# Shaping a minibinder against a Mycobacteriaceae cullin

The target is a Mycobacteriaceae protein annotated as a cullin, a subunit of E3 ubiquitin ligases, and its sequence may cover just one domain. The site is largely helical, with a nonpolar stretch bordered by polar and charged residues.

Target sequence: MCGRWSIATTAFVGMAQLRQVLDLADDGAESPQETRLRLLLTSAGMRPSHTQIEVFDHGHRVGRIDMGWPEWKVGVQYDGIQHWTDPTQRTRDIEQNAEYEGLGWRMVHVGADLLRYRQGTVVARTRDALHAAGAPYY

The binder has 94 residues and meets the site mainly through helices 1 and 2.

Starting binder: SEKQSLDVLTTVFEGLAETNERLKYEKDKKKKLRVFSAIHSISTNTFKPLVKLVDFEDKKAVKKILKALKKAKNPKTLKKALKMIIKQLKIAAQ

Structure prediction before any mutation:
């Protein structure tokens, strides 16, 4: 076996090249479902002021909110299939959300069913959160 | 181990496939072409050595993958190749 092109070498080089592709693609880009959610809110007159919002607590990173209004501490998060089917991931997401709320954020969580079948609920919950936060024009 | 390396390779191709899917929302045509070309080249250059290194059970599927990589011209046609690669890597890692 040629040591230069072992399966392990191929995997190592492949991972390095994946990182290069991610850098080239500006890997901070939102997912397709996040795009659909942002466009839905935009069409309803509630264009998020920011996306990919980094949240810190006393210098420690709490997490990244998909989109929202940091000026009003209203966030909107798309919860993927792993959130609903992986108990470990669900526990982590619940803990993270409690941290956001402890920092004063009002969070709206949107799963696949809401985004696909109940868009009116998504819009209403987001508008209610903005209103509750004192946002003057939504 | 071989299984560990195959699992890493599966992760690599899953990452390439996810990035390839995001290209359908990319509005900058020059960036889209640049990123697509990188994914295509890396997919080809990463998979080709595996043909000799990994004993894939389904030799017909391997030939289909190589043909699909050669003919891929855009994210839609590359997606087909990436899905087949991921399937064969998962089978090989069992």
């Amino acid at each position: 076996m040629c040591g230069r092109w072992s399966i392990a070498t191929t995997a190592f080089v492949g991972m390095a090249q994946l990182r290069q592709v991610l850098d080239l693609a500006d890997d901070g880009a939102e997912s397709p479902q996040e795009t659909r959610l942002r466009l839905l809110l935009t069409s309803a007159g509630m264009r998020p002021s920011h996306t990919q919002i980094e949240v810190f607590d006393h210098g420690h990173r709490v997490g990244r909110i998909d989109m929202g209004w940091p000026e009003w501490k209203v966030g909107v998060q798309y919860d993927g299939i792993q959130h609903w089917t992986d108990p470990t991931q669900r526990t982590r997401d619940i803990e993270q959300n409690a941290e956001y709320e402890g920092l004063g954020w009002r969070m709206v969580h949107v799963g696949a069913d809401l985004l696909r079948y109940r868009q009116g609920t998504v819009v209403a919950r987001t508008r209610d959160a903005l209103h509750a936060a004192g946002a003057p024009y939504y | 181990s071989e299984k560990q390396s195959l699992d890493v390779l599966t992760t690599v191709f899953e990452g390439l496939a996810e990035t390839n899917e995001r290209l359908k929302y990319e509005k900058d045509k020059k960036k889209k072409l640049r990123v697509f070309s990188a994914i295509h080249s890396i997919s080809t250059n990463t998979f080709k050595p595996l043909v000799k290194l990994v004993d894939f059970e389904d030799k017909k599927a391997v030939k289909k993958i190589l043909k699909a990589l050669k003919k891929a011209k855009n994210p839609k046609t590359l997606k087909k190749a990436l899905k087949m690669i991921i399937k064969q890597l998962k089978i090989a890692a069992q």

All structures and outcomes here come from computation, and none has been checked in the laboratory. Each mutant is made from, and compared with, the best design so far.

## Around target Gln17 and Val21

What does Ile42Lys, in binder helix 2, do?

Prediction: Binding is greatly reduced. Ile42 rests against target Gln17, whereas the mutant cannot be placed reliably on the target. Burying a charge may be the cost, but there are no dependable new contacts to confirm it.

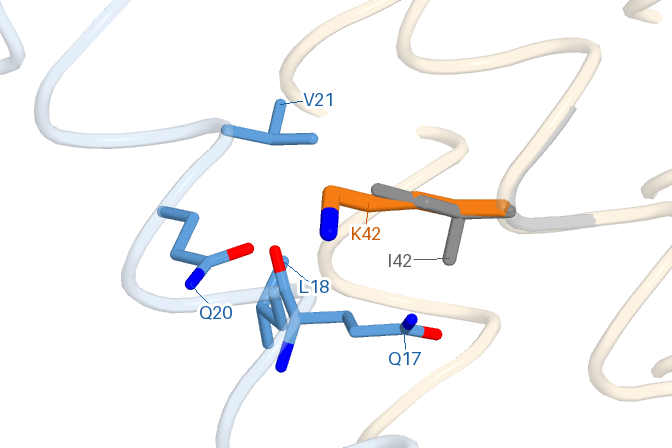
Ile42Lys laid onto the earlier pose near target Gln17 and Val21, with the old side chain gray, the new one orange and target residues blue. Each close-up shows one of several predicted models, with close polar atoms joined by dashes; the description keeps to bonds found in a majority of the models.

How does Thr19Val, in helix 1, fare?

Prediction: Binding is improved, and the change is kept. Both side chains touch target Val21, but valine replaces a hydroxyl with a methyl, probably a better match for this nonpolar partner. Binder Val8 also gains contact with target Met15 and Thr42, and binder Asp7 with target Arg47.

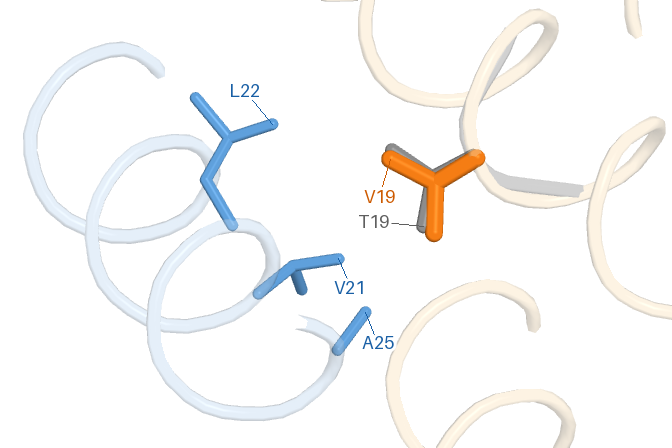
Thr19Val near target Val21, Leu22 and Ala25, with the old binder laid onto the new pose.

What follows from Ala38Leu in helix 2?

Prediction: This mutant shows improved binding and becomes the best design so far. Alanine only grazes target Val21 and Leu24. Leucine reaches far enough to sit against Val21, likely filling spare room with nonpolar surface.

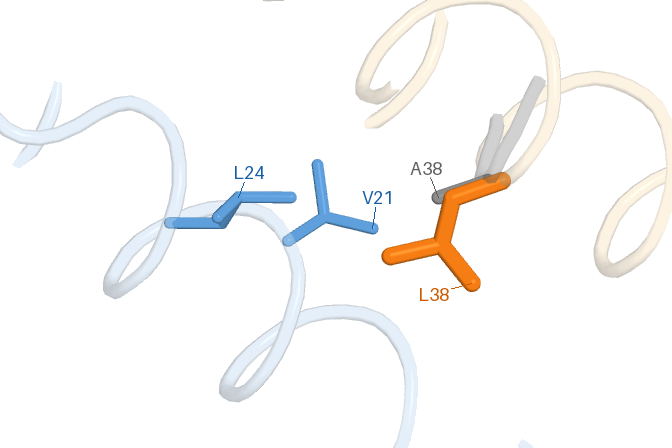
Ala38Leu beside target Val21 and Leu24.

## Along binder helix 1

What is the effect of Arg22Leu?

Prediction: Binding is reduced. Arg22 makes a salt bridge with target Asp27 and a hydrogen bond to target Ser31. Leucine can form neither and merely brushes target Ser31 and Pro32, which plausibly explains the decline. Binder Arg34 and Val35 also lose touch with target Leu24.

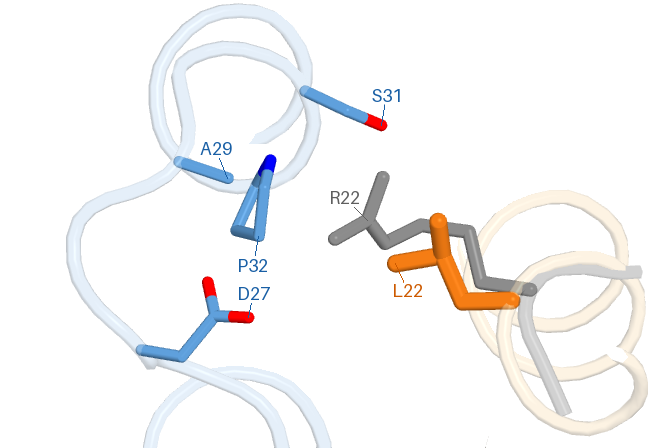
Arg22Leu with target Asp27, Ser31 and Pro32.

How does the design respond to Val8Tyr?

Prediction: Binding is sharply reduced. Valine nestles among target Ala11, Met15, Thr42 and Ser43, while tyrosine retains only Met15 and Thr42. Binder Gln4 loses a hydrogen bond to the target backbone, and binder Thr11 parts from target Arg38 and Leu39. Despite some new contacts elsewhere, the ring seems too bulky for this niche.

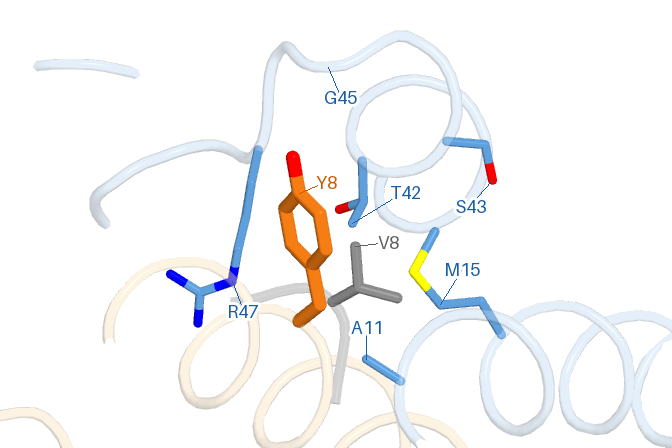
Val8Tyr among target Ala11, Met15, Thr42 and Ser43.

What about Asp7Leu?

Prediction: Binding is improved, so Leu7 joins Val19 and Leu38 in the binder. Aspartate lies against target Arg47 without forming a salt bridge. Leucine keeps that contact and may better suit the hydrocarbon part of arginine. Binder Gln4 also gains a hydrogen bond to the backbone of target Thr42, and binder Leu53 meets target Trp5.

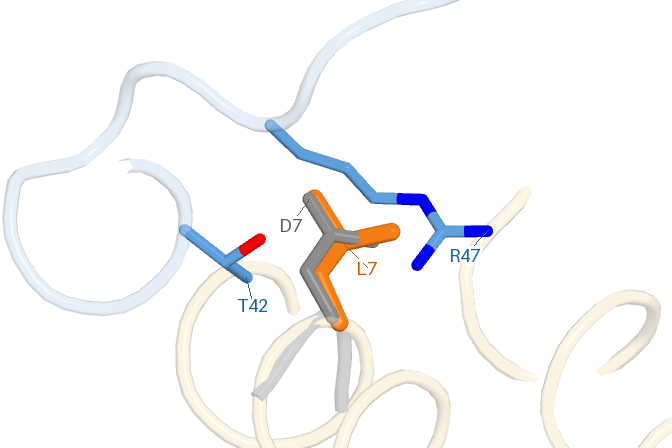
Asp7Leu near target Thr42 and Arg47.

What happens with Thr10Gly?

Prediction: The change leaves binding reduced. Binder Thr10 only skims target Arg47, and glycine has no lasting target contact, but neighbouring binder Thr11 loses its hydrogen bond to Arg47. Glycine's flexibility may loosen this turn of helix.

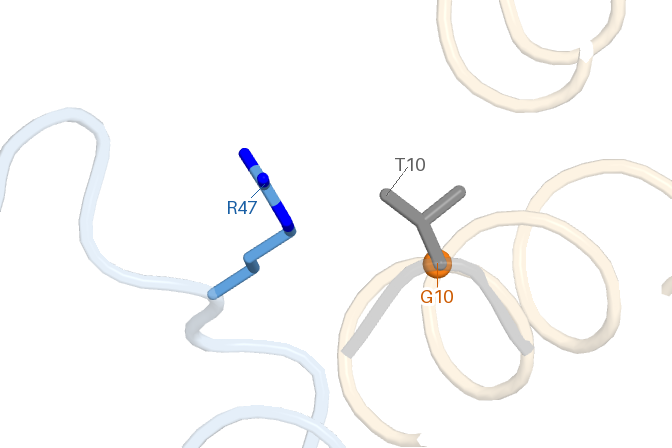
Thr10Gly beside target Arg47.

## Along binder helix 2

What does Leu53Lys do?

Prediction: Binding is essentially unchanged, and leucine stays. Leu53 lies across target Trp5, Ser6 and Ile7. Lysine still reaches Trp5 and Ile7, perhaps using its long hydrocarbon stem while leaving its charge in water.

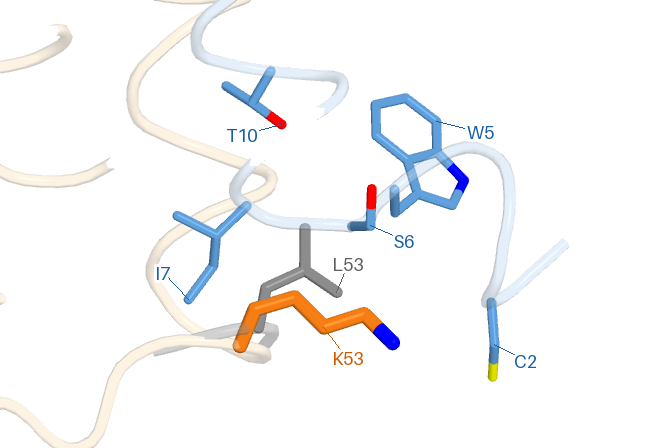
Leu53Lys with target Trp5, Ser6 and Ile7.

How does Leu38Phe compare?

Prediction: With phenylalanine, binding is reduced. Both side chains touch target Gln20 and Val21, so the contacts do not explain the difference. Since leucine also outperforms alanine here, an intermediate size may fit best.

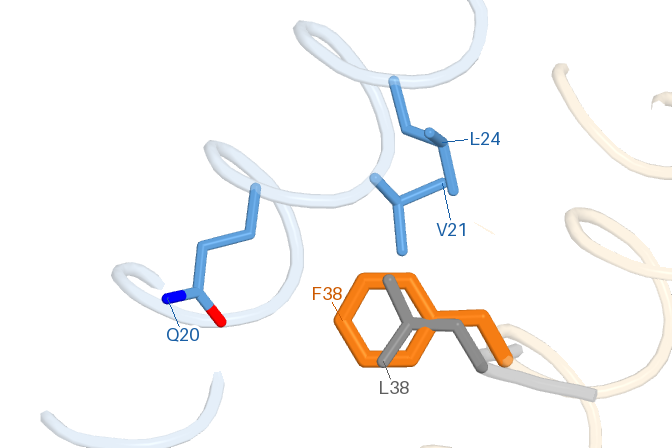
Leu38Phe near target Gln20, Val21 and Leu24.

What comes of Leu53Asp?

Prediction: Binding is about unchanged, and the change is not adopted. Aspartate gives up target Trp5 and Ser6, keeping only Ile7. Tolerance of either charge suggests that position 53 sits at an exposed edge and contributes little.

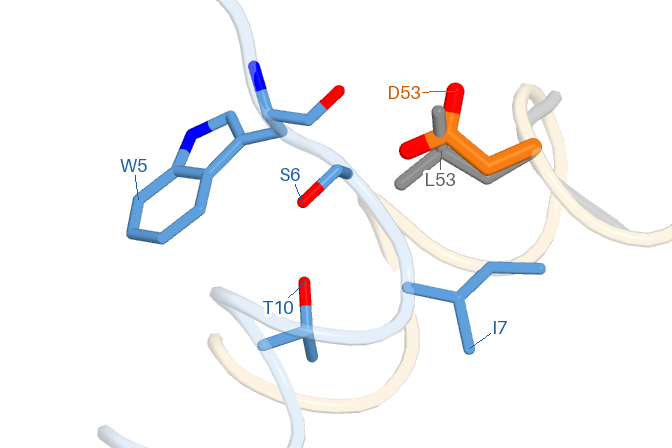
Leu53Asp with target Trp5, Ser6 and Ile7.

## Facing the target from Ile7 to Val21

What is the result of Leu16Pro in helix 1?

Prediction: Binding is severely reduced. Leu16 presses against target Leu18 and Val21. Proline makes no stable target contact, and the binder takes a different pose. Lacking a backbone amide hydrogen, proline probably disrupts the helix as well as removing leucine's nonpolar surface.

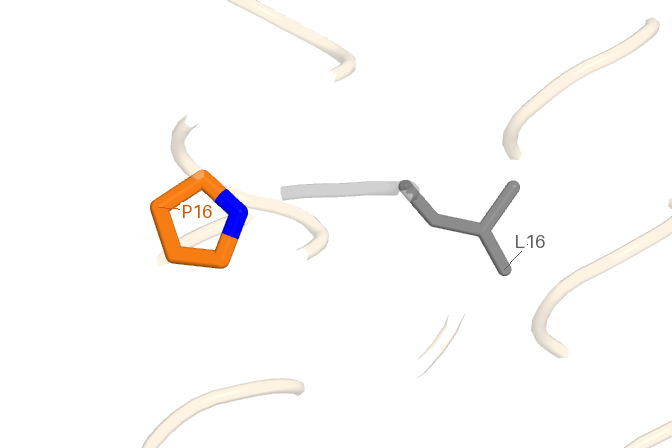
Leu16Pro, with the old binder laid onto the new pose and no target residue near enough to draw.

How does Val8Asn, in the same helix, fare?

Prediction: This mutant has greatly reduced binding. Asparagine keeps target Thr42 but loses Ala11 and Met15, and binder Gln4 and Thr11 lose their hydrogen bonds to Thr42. Binder Leu7 gains a backbone hydrogen bond to target Arg47, apparently too little compensation. Together with the tyrosine mutant, this suggests that position 8 needs to be both compact and nonpolar.

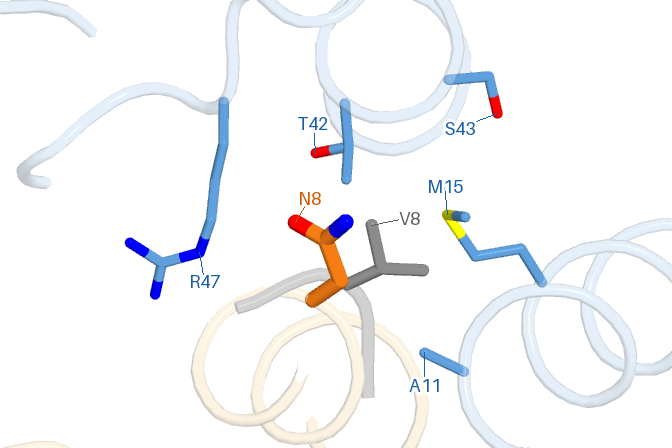
Val8Asn among target Ala11, Met15 and Thr42.

What does Leu50Phe do in helix 2?

Prediction: Binding is reduced. Leucine touches target Thr10, and phenylalanine adds target Ile7, but binder Pro49 and Leu53 both lose target Trp5. The ring may win its extra contact by displacing its neighbours.

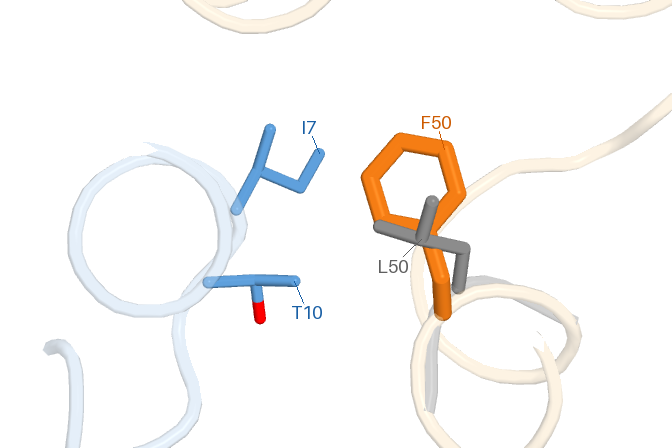
Leu50Phe beside target Ile7 and Thr10.

## The target's arginine patch and the rim of the site

What happens with Thr11Glu in helix 1?

Prediction: Binding is strongly reduced. Thr11 fits against target Arg38, Leu39 and Thr42 and forms hydrogen bonds with Thr42 and Arg47. Glutamate makes salt bridges with Arg38 and Arg47, yet loses the Leu39 contact and the hydrogen bond to Thr42. Threonine's close fit appears to matter more than complementary charge.

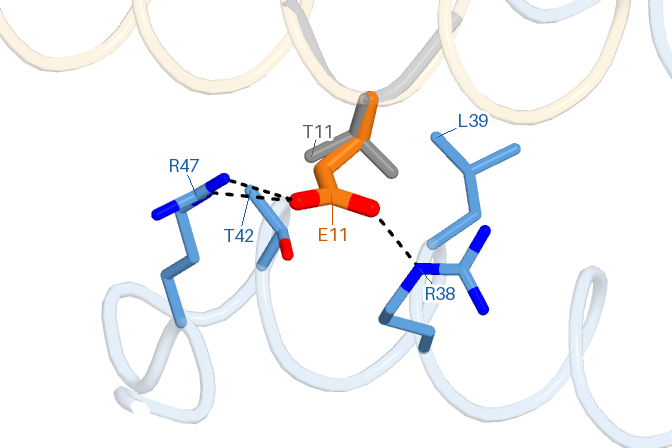
Thr11Glu with target Arg38, Leu39, Thr42 and Arg47.

What follows from Lys31Ala in helix 2?

Prediction: The result is reduced binding. Lysine leans on target Ala25, while alanine finds no steady partner. Binder Arg34 and Val35 also lose target Leu24, and binder Pro49 loses target Trp5, so the long side chain may help seat the whole helix.

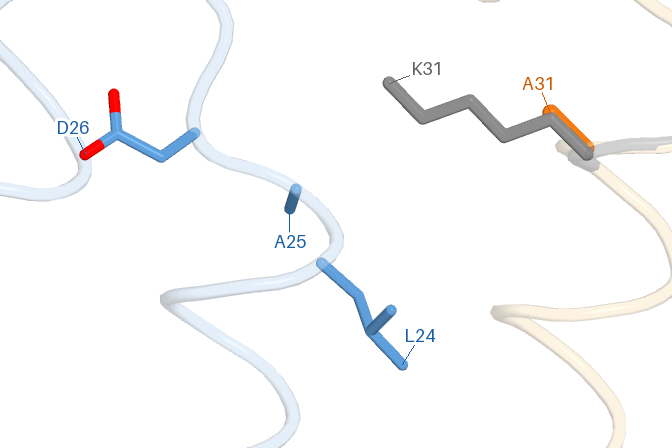
Lys31Ala near target Leu24, Ala25 and Asp26.

How does the design respond to Thr11Tyr in helix 1?

Prediction: Binding is greatly reduced. Tyrosine leaves threonine's partners for target Met15, Leu18 and Thr85, and the pose shifts. Binder Gln4 and Val8 lose target Thr42, and binder Leu7 loses target Arg47, although binder Lys31 gains polar contacts. Like glutamate, tyrosine is probably too large for threonine's place.

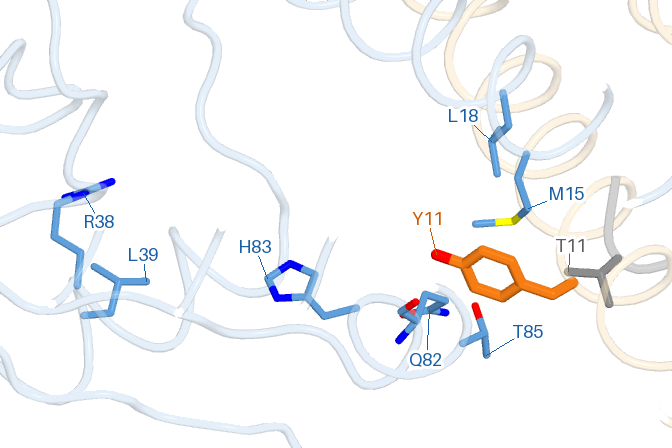
Thr11Tyr with target Met15, Leu18, Arg38, Leu39 and Thr85.

What is the effect of Pro49Asn in helix 2?

Prediction: Binding is roughly unchanged, and proline is retained. Pro49 rests on target Trp5, which asparagine hardly reaches. As at position 53, contact with this tryptophan seems dispensable.

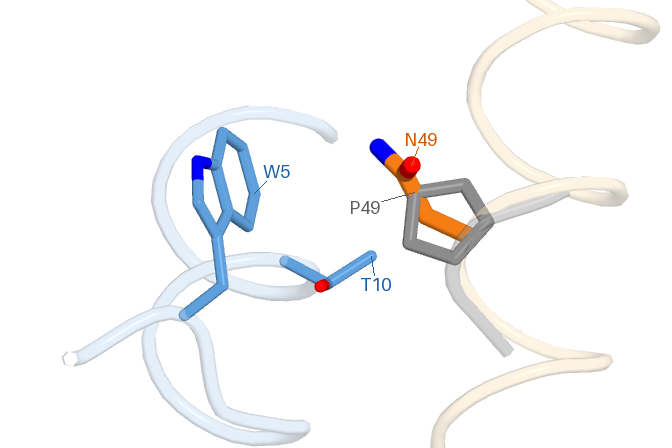
Pro49Asn near target Trp5 and Thr10.

## The whole interface

The best design overall is Asp7Leu + Thr19Val + Ala38Leu, with predicted binding greatly improved over the start and a confidently modelled interface.

Final binder: SEKQSLLVLTTVFEGLAEVNERLKYEKDKKKKLRVFSLIHSISTNTFKPLVKLVDFEDKKAVKKILKALKKAKNPKTLKKALKMIIKQLKIAAQ

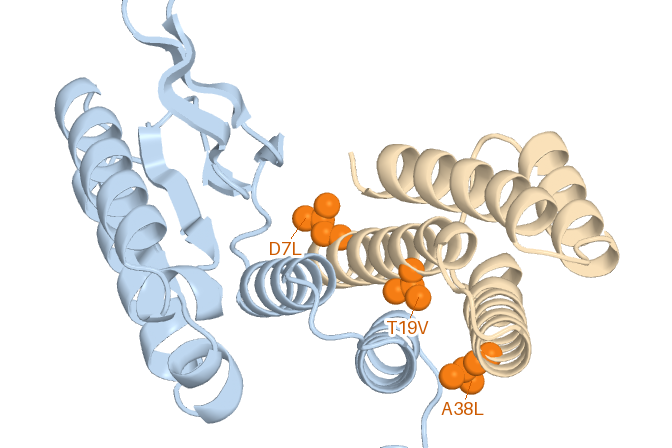
The final complex, with the target pale blue, the binder pale orange and the changed side chains as orange spheres.

The predictions favor fitted, aliphatic side chains along the target's Ala11 to Val21 stretch: a compact valine at binder position 8, valine at 19, and leucines at 16 and 38. Binder Ile42 is preferred to lysine against target Gln17.

Beside this core, they favor a small hydrogen-bonding threonine at binder position 11, leucine at 7 against target Arg47, arginine at 22 paired with target Asp27, and lysine's reach at 31. Binder positions 49 and 53 tolerate the polar replacements tried.

The predictions argue against aromatic rings at binder positions 8, 11, 38 and 50, asparagine at 8, and helix-weakening residues such as glycine at 10 or proline at 16. They also disfavor trading the snug fit of Thr11 for salt bridges.